The starting design is an antibody Fv, made of heavy (HC) and light (LC) variable domains, modelled against NinG.

Target sequence: MKRITQREALDLGLTRFYTGKKCIHGHDSERYTLSGECVQCNNERARRQAKLRSEKMKAARMAREAA

Starting design: VH: EVQLLESGPELVRLGASVKVSCKASGYTFTSNFSYWVKQSHGKSLEWIGYINLITGDTSYNQKFKGKATLTVDKSSSTAFMHLNSLTSEDSAVYYCARWSYSGPDLKVDTYWGQGTSVTVSS VL: DIVMTQAAPSVPVTPGESVSISCRSSKSLLNDFGDNMLYWFLQRPGQSPQLLIYRASNRASGVPDRFSGSGSGTAFTLRISKVEAEDVGVYYCMQHLGDTQTFGGGTKLDVK

Predicted starting complex, target first:
Amino acid sequence: MKRITQREALDLGLTRFYTGKKCIHGHDSERYTLSGECVQCNNERARRQAKLRSEKMKAARMAREAA
Amino acid sequence: EVQLLESGPELVRLGASVKVSCKASGYTFTSNFSYWVKQSHGKSLEWIGYINLITGDTSYNQKFKGKATLTVDKSSSTAFMHLNSLTSEDSAVYYCARWSYSGPDLKVDTYWGQGTSVTVSS
Amino acid sequence: DIVMTQAAPSVPVTPGESVSISCRSSKSLLNDFGDNMLYWFLQRPGQSPQLLIYRASNRASGVPDRFSGSGSGTAFTLRISKVEAEDVGVYYCMQHLGDTQTFGGGTKLDVK
């Protein structure tokens, strides 16, 4: 992927950009232009939140069934 | 003076849809991201999402997925927000905003519309 | 989602005094560029919001230097020294760490 800075991404109107450097969690990923956050970090956070919602729903079902 | 001009107040019926526009007046050269914010009467601000006016890319608050749809007319750089299946919970003031980023340190300024009152009646 | 908490719903203040408004996040807002992705807005009565502070500590254009922001990670403070009558309104913190934003519940500054 072509390396660009956040400033350049803003000037070009890009939603995401690539720095060429891994994030602090070791991902070789694009970043969101507006925040600079690694896209893969964001996706992993979203997956964790979806899993927590699913586990809460399962636990609530089991609690009803045990009562 | 640079301003974002939103379309005027809307009185709409339950179950209907509404489309709010947001166009920059006298301002054409910074961030191409249009942000949308909801504020119910007497309550805090809620972020709805953004749209990239160049690419059409969007990001939404999960709460508003399926409720709000952000679009752009690229020829006029006008942003639109469509709210569907209106209920009384959708009655609020809706703001559009744009952010600017200037200089090497990415200095931030924001520009806000005047707000669009949407009232959902039975 | 990142939860933003402003514990005080309102703070009374007398003109000329100083006040601090607190904001906490459920997750660190420090990105790996070294920026805290925390923003402060003011909404005066009957007006649209306006930006005061970006990335925790930087004043937006036209914002008087009596407004200052501080903090890092999960805890942030907006300080207003020598409060003026025009400072009345609701102060919101907001995070923009990822591709989304979250506002705090707001703190009303009640200027007597």
């Amino acid at each position: 992927m072509k390396r660009i800075t956040q400033r350049e991404a803003l000037d070009l109107g890009l939603t995401r950009f690539y720095t060429g450097k891994k994030c602090i969690h070791g991902h070789d990923s694009e970043r969101y232009t507006l925040s600079g956050e690694c896209v893969q970090c964001n996706n992993e956070r979203a997956r964790r939140q979806a899993k927590l919602r699913s586990e809460k729903m399962k636990a609530a079902r089991m609690a009803r069934e045990a009562a | 003076e640079v301003q974002l001009l939103e379309s005027g107040p809307e009185l709409v019926r339950l179950g209907a849809s509404v489309k709010v526009s947001c166009k920059a007046s006298g301002y054409t050269f910074t961030s191409n991201f249009s942000y949308w914010v909801k504020q119910s009467h007497g309550k805090s601000l809620e972020w709805i999402g953004y749209i990239n006016l160049i690419t059409g890319d969007t990001s939404y608050n999960q709460k508003f997925k399926g409720k709000a749809t952000l679009t752009v007319d690229k020829s006029s750089s006008t942003a639109f927000m469509h709210l569907n299946s209106l209920t009384s919970e959708d009655s609020a003031v809706y703001y559009c905003a744009r952010w600017s980023y200037s200089g090497p340190d990415l200095k931030v300024d924001t520009y806000w519309g005047q707000g669009t009152s949407v009232t959902v009646s039975s | 989602d990142i939860v933003m908490t402003q514990a005080a719903p309102s703070v009374p203040v007398t003109p000329g005094e100083s006040v601090s408004i607190s904001c906490r996040s459920s997750k660190s807002l420090l990105n790996d560029f070294g920026d805290n992705m925390l923003y402060w807005f003011l909404q005066r009565p009957g007006q649209s919001p306006q930006l005061l502070i970006y990335r925790a500590s930087n004043r937006a254009s036209g914002v008087p230097d009596r407004f200052s922001g501080s903090g890092s990670g999960t805890a942030f403070t907006l300080r207003i020294s020598k409060v003026e009558a025009e400072d009345v309104g609701v102060y919101y913190c907001m995070q923009h760490l990822g591709d989304t934003q979250t506002f705090g519940g707001g703190t009303k500054l009640d200027v007597k």

Numbering runs sequentially along each chain and follows no antibody scheme. Binder residues are marked HC or LC, and unmarked residues belong to the target. All structures here, and all gains or losses in binding, come from computation, not measurement.

The Fv sits across a helix and several loops. HC Y101, G103 and L106 in CDR-H3 meet the helical Q6, R7 and L10, while HC N52 and D57 in CDR-H2 hydrogen-bond to the loop at G13 and T15. HC F33, Y35, Y50 and Y101 gather around L34 together with LC H96. LC N31, L97 and G98 hydrogen-bond to S35, and LC D32 forms a salt bridge with R31. Each mutant is built on and compared with the reference, the best design so far.

If HC Y101N is made, the binder is predicted to bind worse. The tyrosine packs against L10 and L34, and its backbone hydrogen-bonds to R7. The mutant has no reliable pose, but a small polar amide is probably a poor cover for two leucines. The starting design remains the reference.

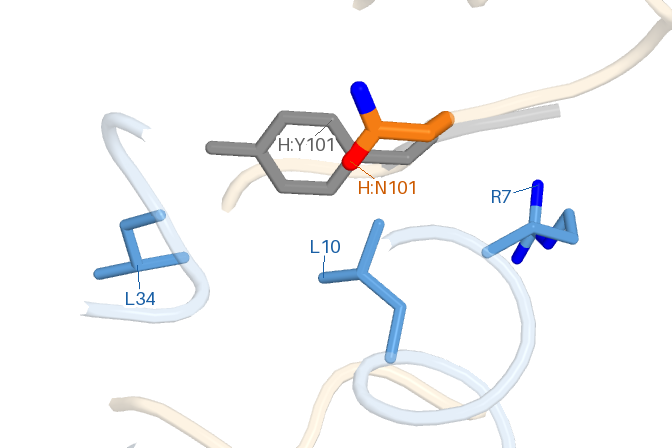
HC Y101N, laid onto the earlier pose near R7, L10 and L34, with the old side chain gray, the new one orange and target residues blue. Dashes in these pictures mark polar contacts in a single prediction; the text counts only contacts that most of the models share.

The predicted change in binding for HC Y101F with LC H96F is a decrease. Both original rings, in CDR-H3 and CDR-L3, touch L34. Phenylalanine seems a reasonable neighbour for leucine, yet the mutant cannot be placed with confidence, and this pair alone does not show which mutation is responsible. The pair is dropped.

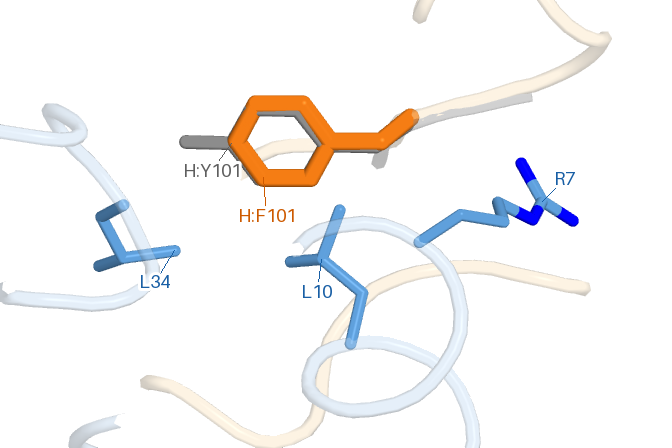
HC Y101F with target R7, L10 and L34.

The computed affinity of HC D57Y comes out behind the reference. The aspartate lies against T15 and hydrogen-bonds to it. No dependable pose emerges for the tyrosine, whose ring may be too large to reproduce that short polar contact. HC D57 stays.

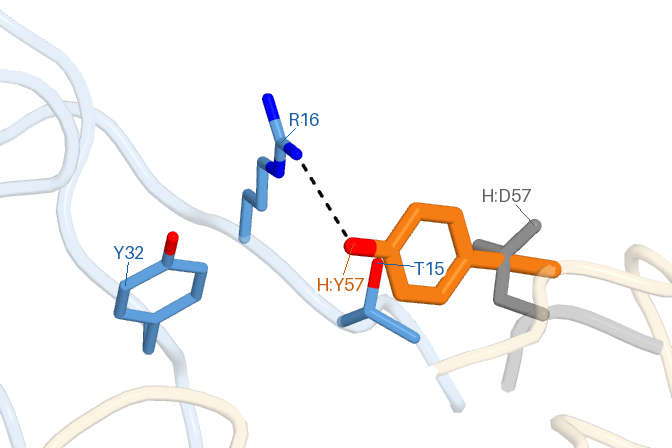
HC D57Y with target T15, R16 and Y32.

With HC Y101F alone, the binder is expected to bind better. The ring still packs on L10 and L34, the backbone bond to R7 survives, and LC K27 now touches R45. Removing the hydroxyl plausibly suits the nonpolar leucines. It also points to LC H96F as the liability in the earlier pair. This mutant becomes the reference.

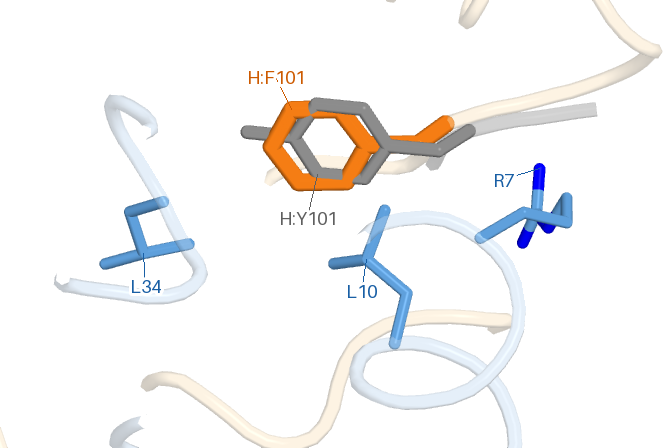
HC Y101F with target R7, L10 and L34.

For HC Y50F with HC D57E, the modelled effect is a decrease in binding. In CDR-H2, the tyrosine rests on L34 and the aspartate bonds to T15. Both mutations are conservative, removing a hydroxyl and adding a methylene, but the pose becomes uncertain and their effects cannot be separated. Neither is kept.

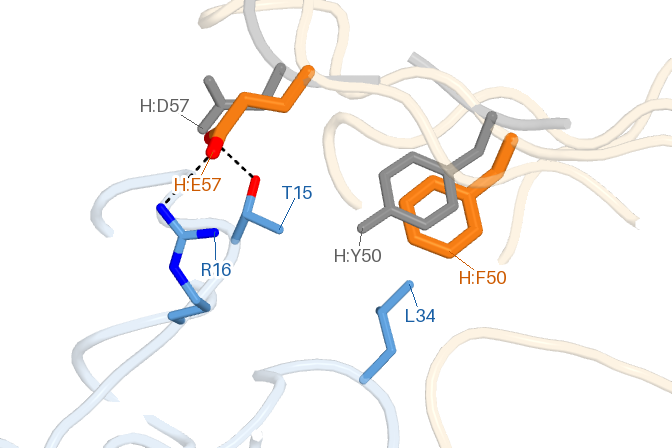
HC D57E and HC Y50F with target T15, R16 and L34.

The predicted affinity of LC L97F comes out far ahead. The leucine in CDR-L3 contributes only a backbone hydrogen bond to S35. Phenylalanine keeps that bond and adds packing against E37, so the broader side chain seems to reach surface that was going unused. LC F97 joins HC F101 in the reference.

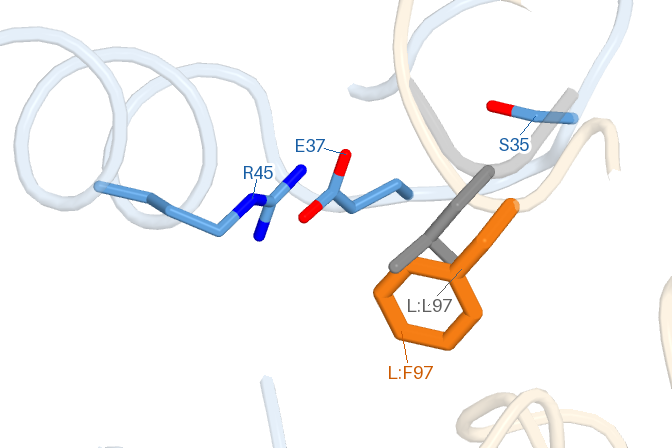
LC L97F with target S35, E37 and R45.

If HC F33W and HC L106I are made together, predicted binding is about the same. The tryptophan in CDR-H1 extends from T15 and L34 to L10 and G13, while the isoleucine keeps Q6 and L10 but loses R7. HC T55 gains a hydrogen bond to the G13 backbone, but HC N52 and D57 give up their bonds to this loop. Added packing may be offset by lost polar contacts. The reference is unchanged.

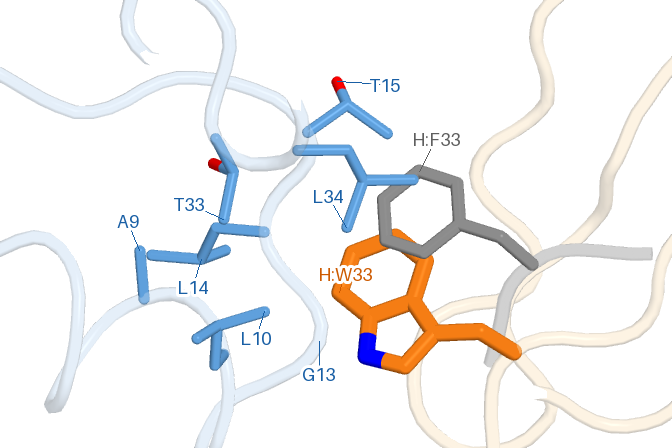
HC F33W with target L10, G13, T15 and L34.

The computed change in binding for HC P104D with LC F33L is an increase. The proline in CDR-H3 has no consistent target contact, and the aspartate only grazes R7, though its charge could complement the arginine. In CDR-L1, the leucine keeps R31 and G36 but gives up the ring's contact with F17. These contacts do not clearly explain the gain, and neither mutation can be credited alone. Both enter the reference.

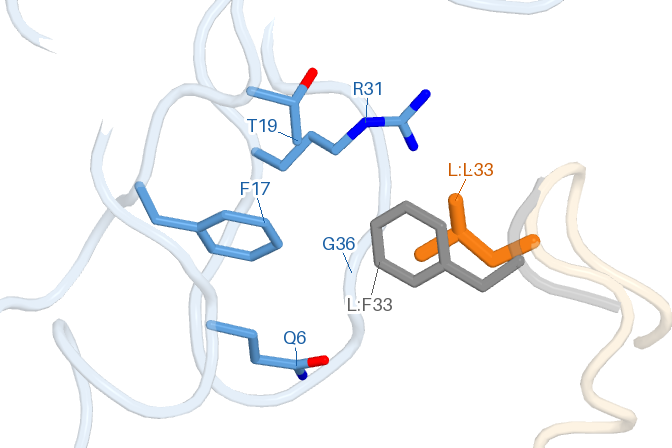
LC F33L with target F17, R31 and G36.

Set against this reference, the modelled affinity of the reversion LC F97L falls far behind. The phenylalanine now packs on both E37 and R45 and bonds to S35 through its backbone, whereas leucine retains only E37. LC D32 picks up C23, but LC D99 loses its hydrogen bonds to N42 and LC L33 leaves R31. The ring may help seat the surrounding loops, and it stays.

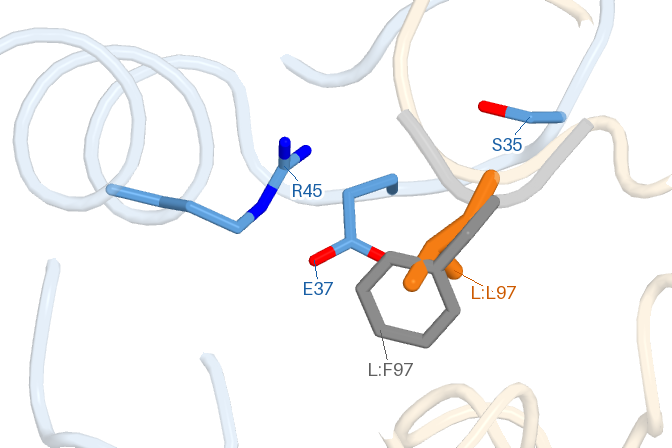
LC F97L with target S35, E37 and R45.

Making HC N32D and LC D32P is predicted to weaken binding greatly. The asparagine in CDR-H1 only brushes G13, while the aspartate in CDR-L1 packs on I24, hydrogen-bonds to its backbone and pairs with R31. The mutant has no trustworthy pose. Proline cannot form the salt bridge and constrains the loop, making it the likelier cause, though it is not tested alone. Both are discarded.

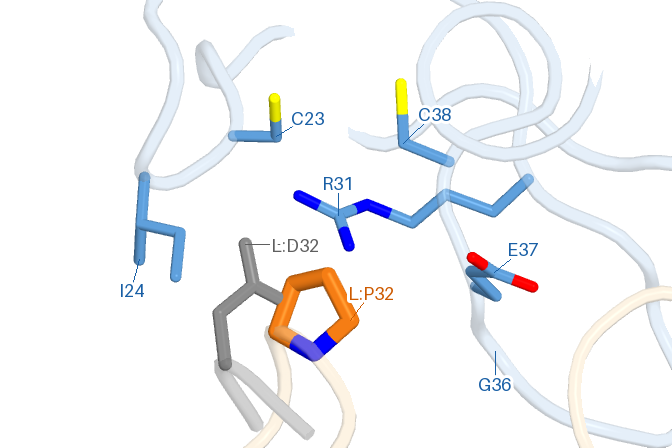
LC D32P with target C23, I24 and R31.

For HC S31G, the calculation gives essentially no change in binding. The serine in CDR-H1 makes marginal contact with L10, and glycine makes none that persists. This position appears to contribute little, and the reference keeps its serine.

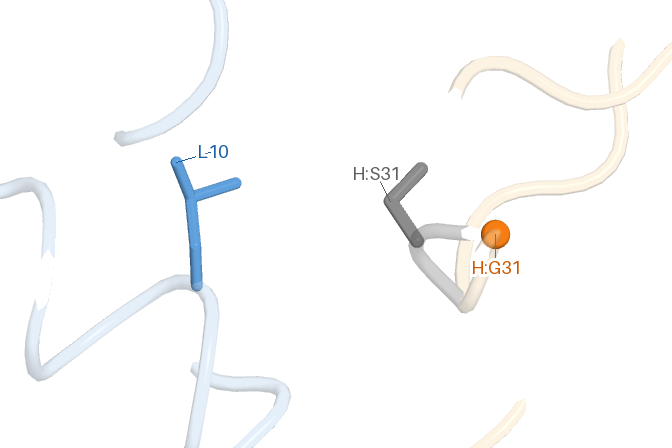
HC S31G with target L10.

The expected affinity of LC M37Q comes out about even. The methionine in CDR-L1 packs on S35. Glutamine does too, and adds a hydrogen bond to the S35 backbone, but LC D99 loses its backbone bond to N42. One bond may simply offset the other, and the mutation is not adopted.

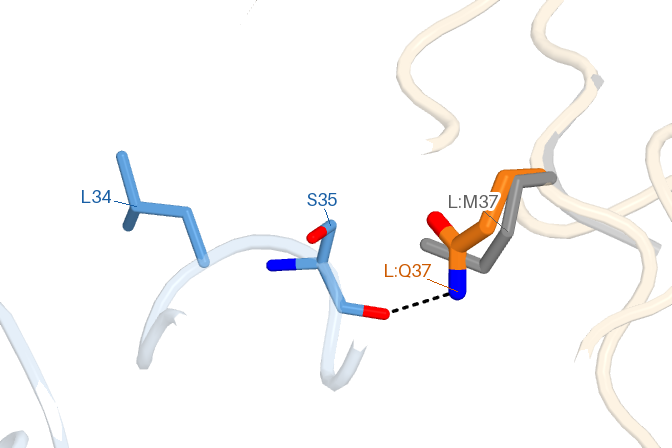
LC M37Q with target L34 and S35.

If LC D32E is made, the binder is predicted to bind less well. Glutamate keeps the I24 contacts and the R31 salt bridge and also reaches C23. Next door, however, LC L33 loses both R31 and G36. The extra methylene may displace the loop, so length seems to matter as well as charge. LC D32 stays.

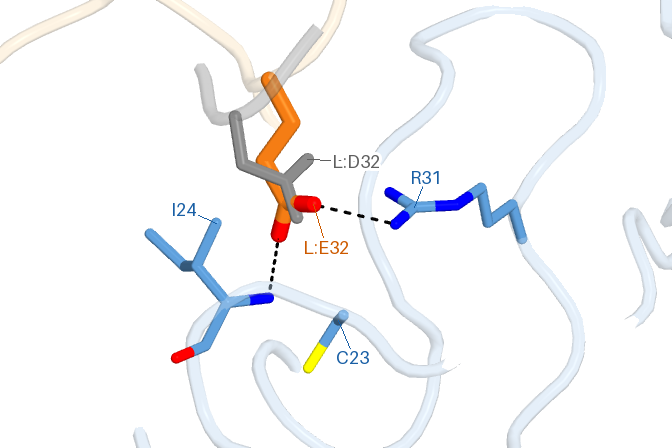
LC D32E with target C23, I24 and R31.

The modelled change in binding for HC N52Y is a decrease. The asparagine hydrogen-bonds to both T15 and the G13 backbone. Tyrosine keeps the G13 bond and packs on L12 and G13, and HC N32 gains a bond to the L10 backbone. But T15 loses its bonds to HC positions 52, 55 and 57, along with packing from HC F33. The ring probably disrupts this compact network, and it is not kept.

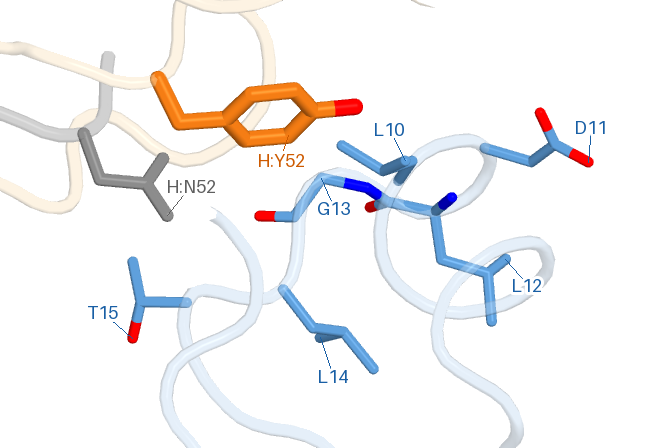
HC N52Y with target L12, G13 and T15.

The computed affinity of LC N31R with LC F97L comes out far behind. Like the asparagine, the arginine in CDR-L1 bonds to the S35 backbone. The leucine touches E37 and R45 but lacks the phenylalanine's backbone bond to S35. Contacts shift elsewhere, with LC G98 gaining a bond to E37 and LC H96 leaving L34, among others. LC F97L already carries a large predicted penalty alone, so the arginine evidently does not rescue it. The reference stands.

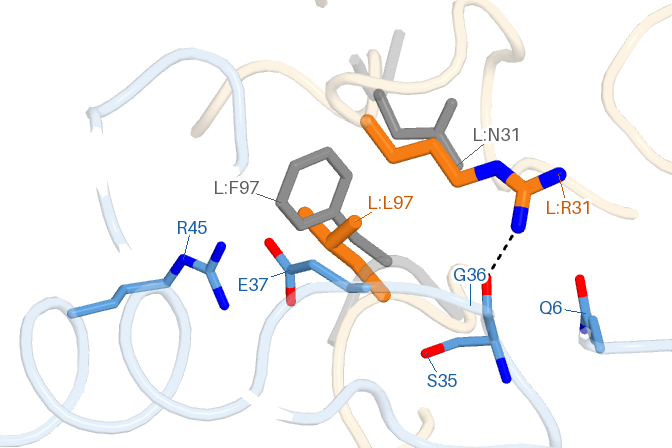
LC F97L and LC N31R with target S35, E37 and R45.

With HC F33L and HC Y50W, the binder is expected to bind much worse. Both original rings pack on L34, and HC F33 also covers T15. No convincing pose is found. Shrinking one side chain while enlarging the other may spoil the fit around L34, though either could be responsible. Neither is carried forward.

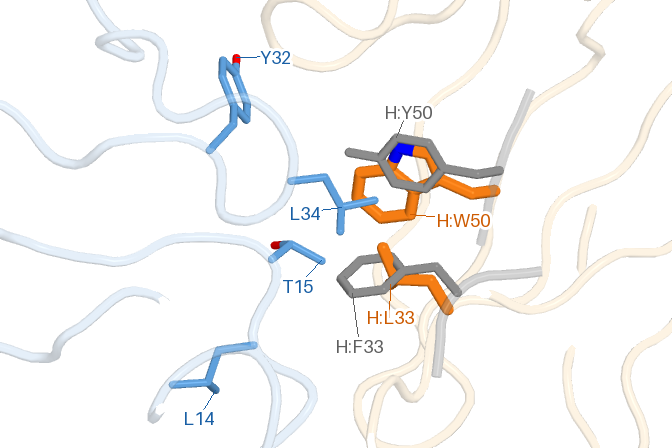
HC F33L and HC Y50W with target T15, Y32 and L34.

The predicted change for HC T55G with LC F97I is a large decrease in binding. Glycine removes the CDR-H2 threonine's hydrogen bond to T15, and HC N52 and D57 lose theirs too, although HC N32 gains bonds to the L10 and D11 backbones. Isoleucine keeps E37 but loses S35 and R45, much as leucine did alone. Both sites lose contacts, so the cost cannot be assigned to one. The reference is retained.

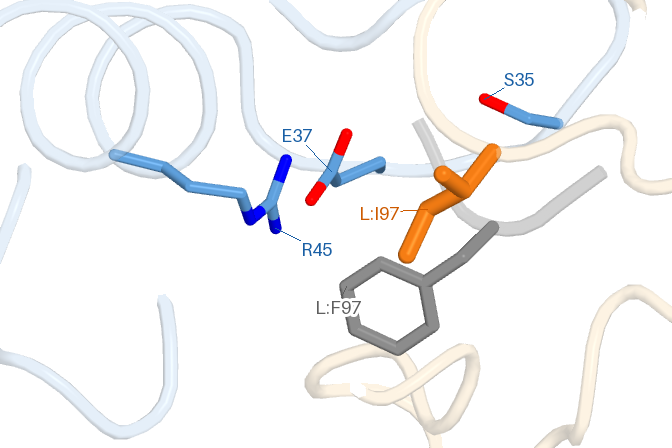
LC F97I with target S35, E37 and R45.

The best design overall carries HC Y101F, HC P104D, LC F33L and LC L97F. It is predicted to bind far better than the start, with moderate confidence in the modelled interface.

Final design: VH: EVQLLESGPELVRLGASVKVSCKASGYTFTSNFSYWVKQSHGKSLEWIGYINLITGDTSYNQKFKGKATLTVDKSSSTAFMHLNSLTSEDSAVYYCARWSFSGDDLKVDTYWGQGTSVTVSS VL: DIVMTQAAPSVPVTPGESVSISCRSSKSLLNDLGDNMLYWFLQRPGQSPQLLIYRASNRASGVPDRFSGSGSGTAFTLRISKVEAEDVGVYYCMQHFGDTQTFGGGTKLDVK

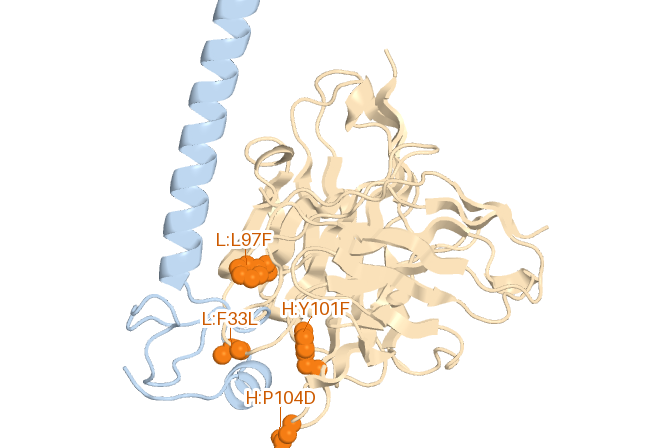
The final complex, with the target pale blue, the binder pale orange and side chains that differ from the start as orange spheres.

Against NinG, the predictions most clearly favor an aromatic ring at LC 97, lying on E37 and R45 while its backbone bonds to S35. Every mutant that replaces it with leucine or isoleucine is predicted to bind far worse. At HC 101, over L10 and L34, they favor phenylalanine above tyrosine, and tyrosine above asparagine. The other rings around L34, HC F33, HC Y50 and LC H96, look best retained, although they are only varied in pairs of mutations.

The polar sites appear to want short side chains: HC N52, T55 and D57 around T15, and LC D32 at I24 and R31. HC D104 and LC L33 are favored as a pair, while HC 31 and LC 37 tolerate the substitutions tried. The predictions argue against tyrosine at HC 52 or 57, a longer acid at LC 32, and extra contacts that come at the expense of those already holding the loops in place.